The target is a TetR family transcriptional regulator from Corynebacterium.

Target sequence: MRADVQRKRQLIVDAATRAFRTVPDASITLEGIAKDAGVGIATLYRHFPTWRDLHVACAVDLLDSLEAGFTQSLPTFDQDPERHWKELIWRMVEQGTGMLVAALAEQRSGEISPLLLSKLERAIEKFELLLRKASDHGLVDPDLTAREIAAELIVVTRPQNRTINELFPDVRNRLVEHLLEAWKRPRTARL

Starting binder: MTREEDEAEMRRLYDEAVALGGKASYYVFFLMLAFEEGAADDPEARRRLIEQAAAYVERERRR

Here is the predicted structure of the unmutated complex.
């Protein structure tokens, strides 16, 4: 793929990712995404013929970003484990694991993209390695699985209704901070 | 098949994937989320997701 085509494709993915994280789904338009990306609507359709294609591309980009961060953290994790662990979790929160669920929901035709599954597999492998390191450093109960952490992060990062967001704008971040502390405790010691 | 029967089959596949201990449990987990989030409205889509989960569990079983 030519470098200029790849750059335009990435601009569209970045704009779509911003919209999916910040704009209610009913308000998201392809015209708005194209405008934010600085490309014509025809160029967007050329890269992403369907809404599903765009969602899959955003999820793949998310998983690539997470895997890259996990890989970058592995060699030096033991030198500053709490910082690496917190940065990893906050990256997952900020990049929006709920987008992965939305992309999987767009596979309602009963077929999941083999590329998406491959990226998910690689990201999960790296996350499990980092989770084991975090556990060895006392940052996470060793009995807590990657699936349980993913589930808790999905719950905490799911879109909140407008009233909650307006009245309690920091509630998500406070819940994530609570999770980071709670993960340190043995499951049987929690009351 | 009913929605309830399809949900029970996905859960059975998830439990089997967990028992196998490999990566299949993660794929079935995310397929269950997709199933719940929207695909469950259409019996054909439910069946296709179940077939994907079953195929992946079988692949894991053969390892």
């Amino acid at each position: 793929m030519r470098a200029d085509v790849q750059r335009k494709r990435q601009l569209i993915v970045d704009a779509a990712t911003r919209a999916f994280r910040t704009v209610p789904d009913a308000s998201i338009t392809l015209e708005g995404i194209a405008k934010d990306a600085g490309v014509g609507i025809a160029t967007l359709y050329r890269h992403f013929p369907t809404w599903r294609d765009l969602h899959v591309a955003c999820a793949v980009d998310l998983l690539d970003s997470l895997e890259a961060g996990f890989t970058q953290s592995l060699p030096t994790f033991d030198q500053d484990p709490e910082r690496h662990w917190k940065e990893l979790i906050w990256r997952m929160v900020e990049q929006g694991t709920g987008m992965l669920v939305a992309a999987l929901a767009e596979q309602r035709s009963g077929e999941i993209s083999p590329l998406l599954l491959s990226k998910l597999e690689r990201a999960i492998e790296k996350f499990e390695l980092l989770l084991r390191k975090a556990s060895d450093h006392g940052l996470v109960d060793p009995d807590l699985t990657a699936r349980e952490i993913a589930a808790e992060l999905i719950v905490v990062t799911r879109p909140q209704n407008r009233t909650i967001n307006e009245l309690f704008p920091d509630v998500r971040n406070r819940l994530v901070e609570h999770l980071l502390e709670a993960w340190k405790r043995p499951r049987t010691a929690r009351l | 098949m009913t929605r309830e029967e399809d949900e029970a089959e996905m859960r059975r596949l998830y439990d089997e994937a967990v028992a196998l201990g490999g990566k299949a449990s993660y794929y079935v987990f995310f397929l269950m989320l997709a199933f719940e989030e929207g695909a469950a409205d259409d019996p054909e889509a439910r069946r296709r997701l179940i077939e994907q989960a079953a195929a992946y569990v079988e692949r894991e079983r053969r390892r």

All structures were generated by a model, and their effects on binding were computed rather than measured.

The first design changed Arg59 to Lys in the binder's third helix, where the arginine had no lasting contact with the target. Predicted binding was about the same, so the starting binder remained the incumbent, the design to beat. The model could not place the variant reliably.

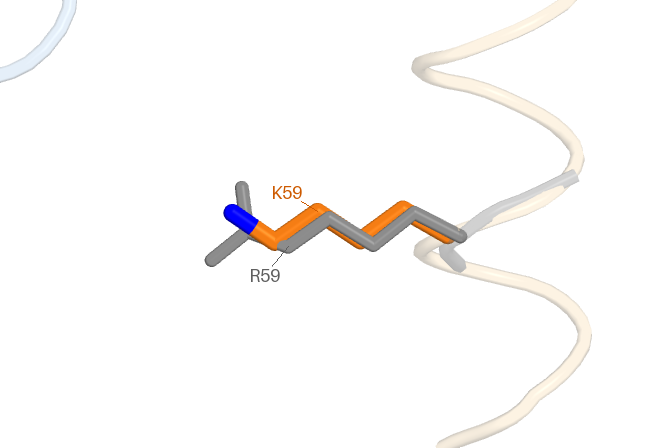
Arg59 to Lys, with the old side chain gray and the new one orange; target residues, blue in close-ups, are too distant to appear here. Each close-up shows one of several predicted models, with close polar atoms joined by dashes; the text counts only contacts that most of the models share.

In the binder's second helix, Lys23 to Arg replaced a side chain resting on the target's Glu121 and Glu125. The replacement was predicted to be harmless but brought no gain. Its contacts were uncertain, although it preserved a positive charge.

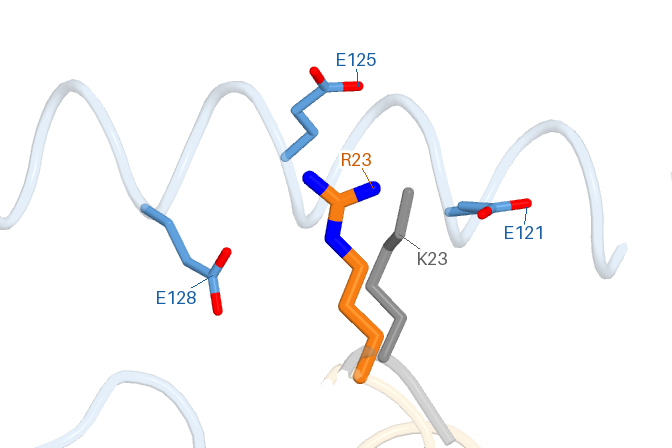
Lys23 to Arg, with target Glu121, Glu125 and Glu128.

Leu49 to Ser removed a third-helix side chain that lay against Gly110 in a target loop. This design came out level with the incumbent in the prediction. Serine still touched Gly110 and hydrogen-bonded to its backbone, perhaps making up for the lost nonpolar surface.

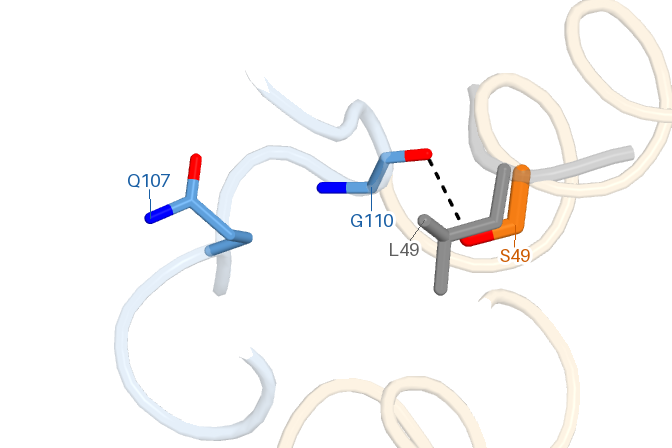
Leu49 to Ser, with target Gln107 and Gly110.

Ser25 to Gln lengthened a second-helix residue that touched and hydrogen-bonded to the target's Arg147. The model found binding about as likely as before. Glutamine kept both interactions, suggesting that either polar side chain could serve.

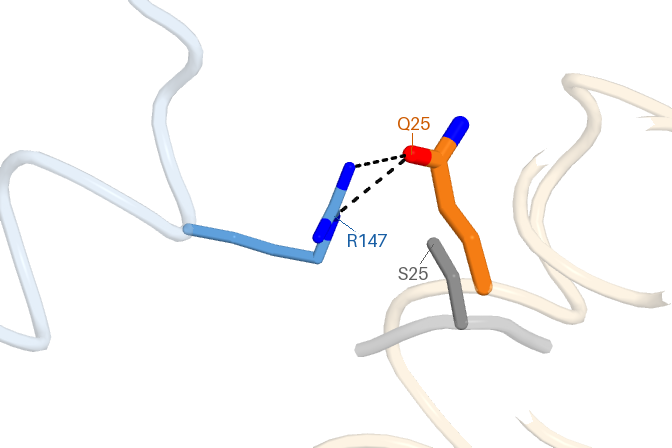
Ser25 to Gln, beside target Arg147.

Phe30 to Ser took an aromatic ring from the second helix, where it sat against the target's Leu100, Leu104 and Leu120. The design was less likely to bind, by the model, and was set aside. No dependable structure emerged, but a small polar side chain probably could not cover this hydrophobic patch.

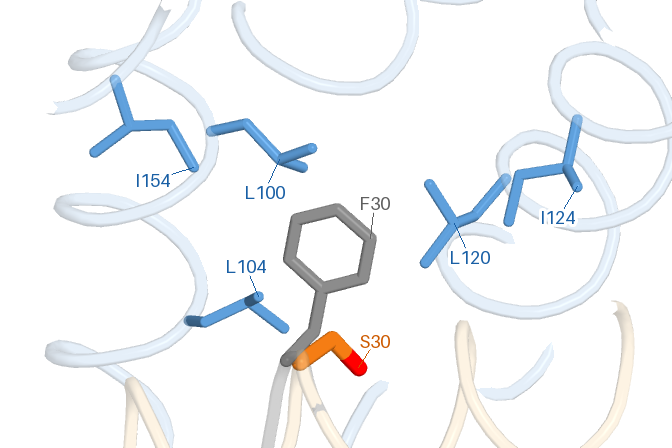
Phe30 to Ser, overlaid on the incumbent's pose, with target Leu100, Leu104, Leu120, Ile124 and Ile154.

Tyr56 to Trp enlarged a third-helix ring that had no consistent partner on the target. The prediction hardly moved, and the tryptophan's placement was unresolved.

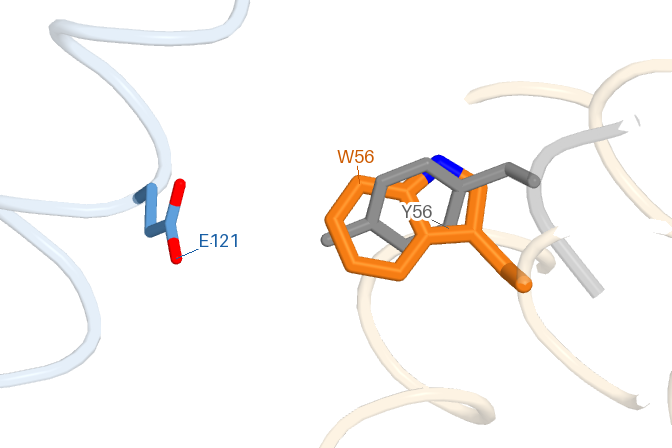
Tyr56 to Trp, near target Glu121.

Lys23 to Gln removed the binder's positive charge beside the target's Glu121 and Glu125. This was predicted to be harmless. Glutamine only grazed those glutamates and Ile124, so the charge seemed dispensable in this setting.

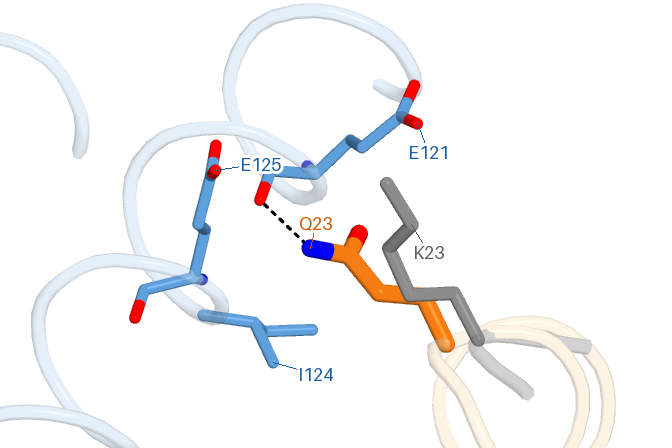
Lys23 to Gln, with target Glu121, Ile124 and Glu125.

Gln52 to Ser shortened a third-helix residue that leaned on the target's Glu111 and Ile112 and hydrogen-bonded to the backbone of Gly110 and Ile112. The design came out neither ahead nor behind in the prediction. Its geometry was too uncertain to explain why.

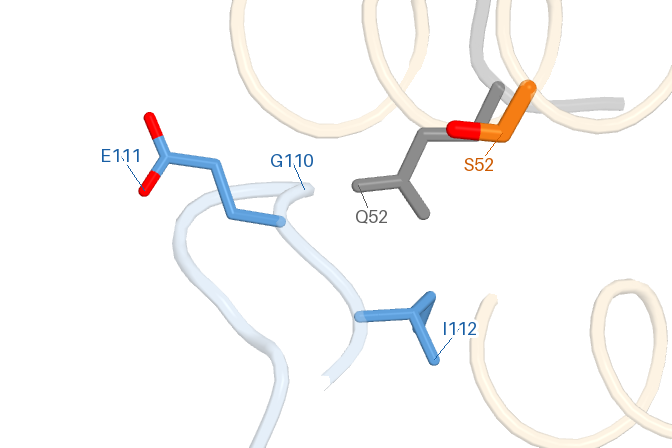
Gln52 to Ser, with target Gly110, Glu111 and Ile112.

Glu37 to Met replaced a second-helix acid that touched the target's Val101 and formed a salt bridge with its Arg158. Predicted binding was essentially unchanged, and the starting binder was still the incumbent. The new contacts were unclear, but methionine cannot form a salt bridge, so that pairing was probably not essential.

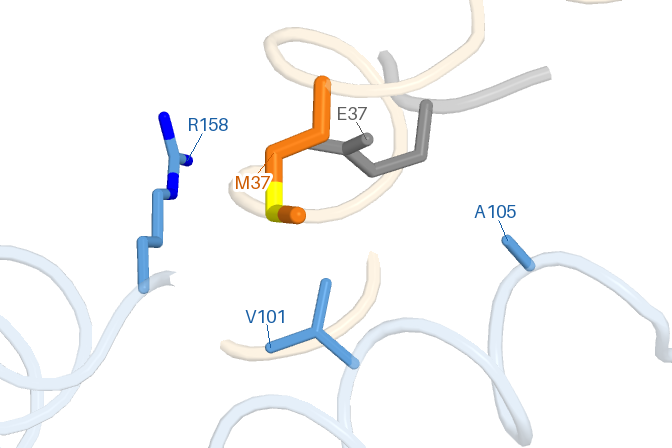
Glu37 to Met, with target Val101, Ala105 and Arg158.

Tyr26 to Gln exchanged a second-helix ring that lay against the target's Ile124, Glu128, Ala146 and Arg147 and hydrogen-bonded to Glu128. This design came out ahead in the prediction and became the incumbent. Glutamine gave up Glu128, kept the other neighbors and hydrogen-bonded to the backbone of Arg147. A slimmer, flexible side chain may have fitted better between the target's helices, though contacts also shifted elsewhere.

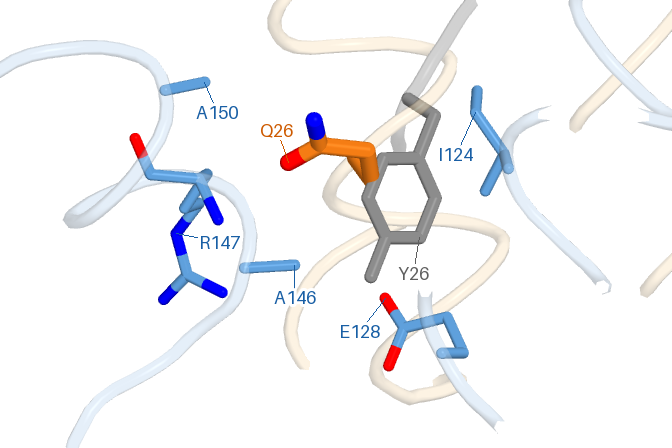
Tyr26 to Gln, with target Ile124, Glu128, Ala146, Arg147 and Ala150.

The next design combined Arg48 to Ile and Leu49 to Phe in the third helix. In the incumbent, the arginine hydrogen-bonded to the target backbone at Gln107 and Gly110, while the leucine touched Ile112. Together the replacements were predicted to be helpful, and both were carried forward. Isoleucine settled against the target's Ser109, Gly110 and Ile112, and phenylalanine reached its Leu104, Arg108 and Ile112. Broader nonpolar packing around this loop plausibly outweighed the lost hydrogen bonds, but neither replacement could be credited alone.

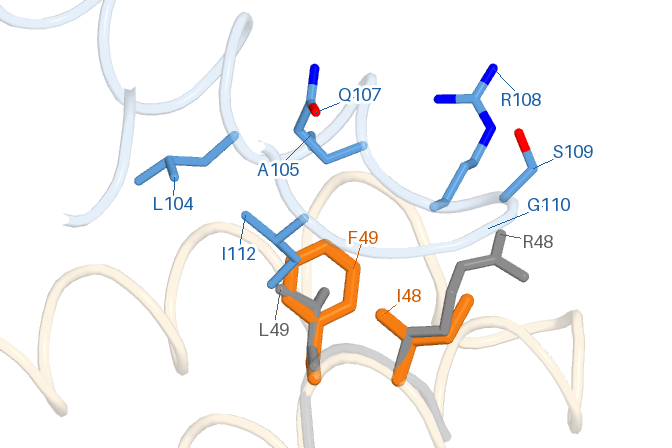
Arg48 to Ile and Leu49 to Phe, with target residues including Leu104, Arg108, Ser109, Gly110 and Ile112.

Gln26 to Met revisited the binder residue that touched the target's Ile124, Ala146 and Arg147 and hydrogen-bonded to the Arg147 backbone. By the model, this design was more likely to bind, and it took over as incumbent. Methionine lost the hydrogen bond, retained the packing and added the target's Phe127. The site seemed to prefer a flexible chain to tyrosine's rigid ring, and a nonpolar chain to a polar one.

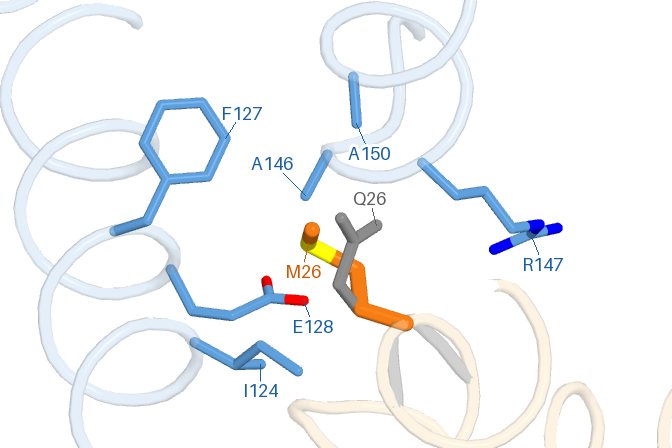
Gln26 to Met, with target residues including Ile124, Phe127, Ala146 and Arg147.

Gln52 to Tyr put a ring where the binder's glutamine now rested on the target's Ile112 and Leu117. The prediction was a near tie, so glutamine stayed. Tyrosine kept both contacts and hydrogen-bonded to the Ile112 backbone, a reminder that an added hydrogen bond need not improve predicted binding.

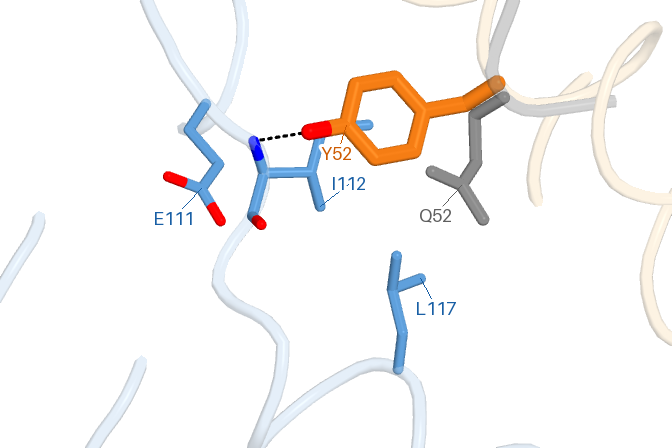
Gln52 to Tyr, with target Glu111, Ile112 and Leu117.

Arg59 to Lys was tried again, now in a binder whose arginine formed a salt bridge with the target's Glu121. It was predicted to be helpful and was kept. Lysine preserved the bridge, while elsewhere the binder's Ala34 met target Ala105 and the backbone of binder Gly38 hydrogen-bonded to target Arg108. Some contacts lapsed, including that of binder Met26 with target Phe127. Position 59 may have mattered this time because it had joined the interface, though the salt bridge alone did not explain lysine's advantage.

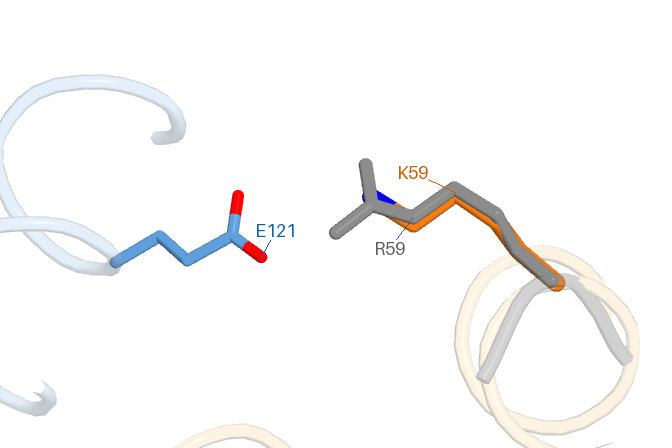
Arg59 to Lys, beside target Glu121.

Leu31 to Ala and Leu33 to Met were made together in the second helix. Leu31 had only brushed the target's Ile112 and Leu117, and Leu33 had rested on its Val101. The design came out far behind in the prediction and was dropped. Alanine made no persistent contact, whereas methionine kept Val101 and reached target Ile154. Elsewhere, binder Val18 left target Arg147, and binder Lys23 lost a salt bridge to target Glu121. The binder may have sat differently, but the harm could not be assigned to either replacement.

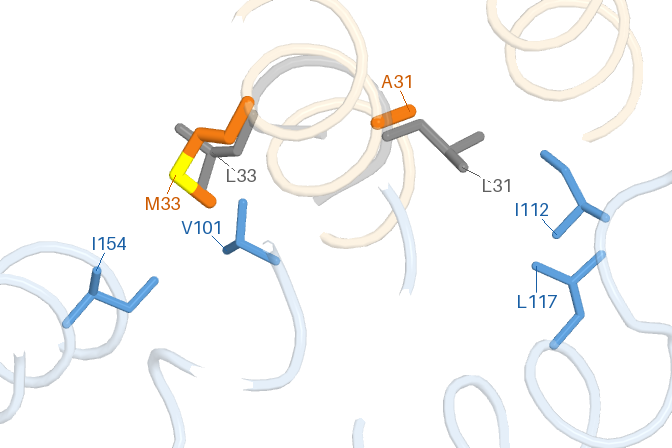
Leu31 to Ala and Leu33 to Met, with target Val101, Ile112, Leu117 and Ile154.

In the binder's first helix, Tyr14 to Phe removed the hydroxyl from a residue that touched and hydrogen-bonded to the target's Arg147. The replacement was predicted to be harmless, and the incumbent stood. Phenylalanine still lay against Arg147, suggesting that the hydrogen bond contributed little.

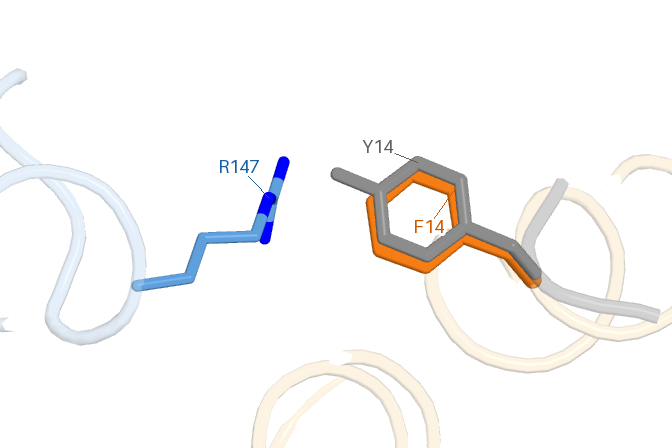
Tyr14 to Phe, beside target Arg147.

Another design paired Ala34 to Asn in the second helix with Ile48 to Ser in the third. The alanine had nestled against the target's Leu104 and Ala105, and the isoleucine against its Ser109 and Ile112. By the model, the result was far less likely to bind, and neither replacement was kept. Asparagine retained its neighbors and hydrogen-bonded to the Ala105 backbone, while serine traded its predecessor's contacts for target Gly110, bonding to that backbone. Meanwhile, binder Phe30 and Leu33 lost target Val101, and binder Phe49 lost target Leu104. The new hydrogen bonds apparently did not repay the lost hydrophobic packing, though each replacement's share was unknown.

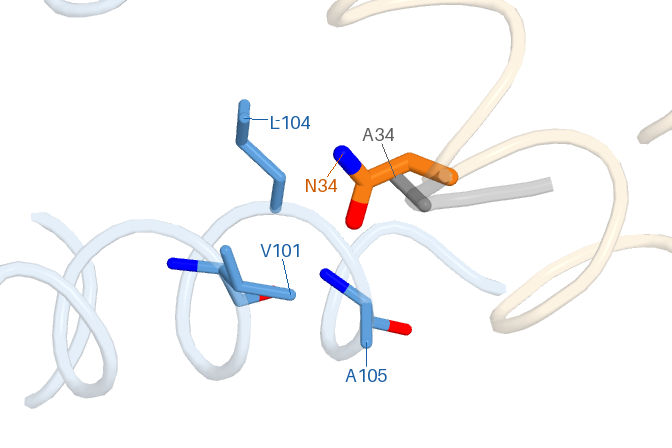
Ala34 to Asn, with target Val101, Leu104 and Ala105.

The best design overall carried Tyr26 to Met, Arg48 to Ile, Leu49 to Phe and Arg59 to Lys. It came out far ahead of the starting binder in the prediction, and its interface was modelled with confidence.

Final binder: MTREEDEAEMRRLYDEAVALGGKASMYVFFLMLAFEEGAADDPEARRIFIEQAAAYVEKERRR

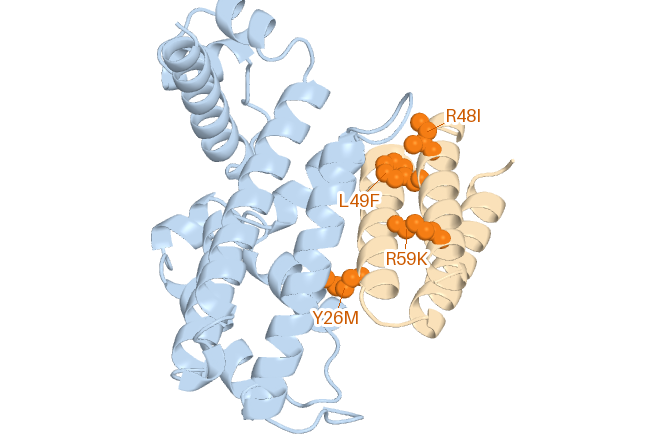
The whole final complex, with the target pale blue, the binder pale orange and the side chains that differ from the start as orange spheres.

Against this target, the predictions favored a largely nonpolar interface carried by the binder's second and third helices. On the second helix, that meant a flexible hydrophobic residue at position 26 against target Ile124, Ala146, Arg147 and Ala150, and a large hydrophobic one at position 30 against target Val101 and Leu120. On the third, it meant isoleucine and phenylalanine together at 48 and 49, covering target Leu104 and the loop around Ile112. Lysine was preferred at 59 once that position reached target Glu121.

Binder positions 14, 23, 25, 37, 52 and 56 tolerated the replacements tried, with no predicted gain. The predictions argued against serine at 30, against shrinking Leu31 while changing Leu33 to methionine, and against making 34 and 48 polar together. Overall, they favored preserving nonpolar packing over adding hydrogen bonds.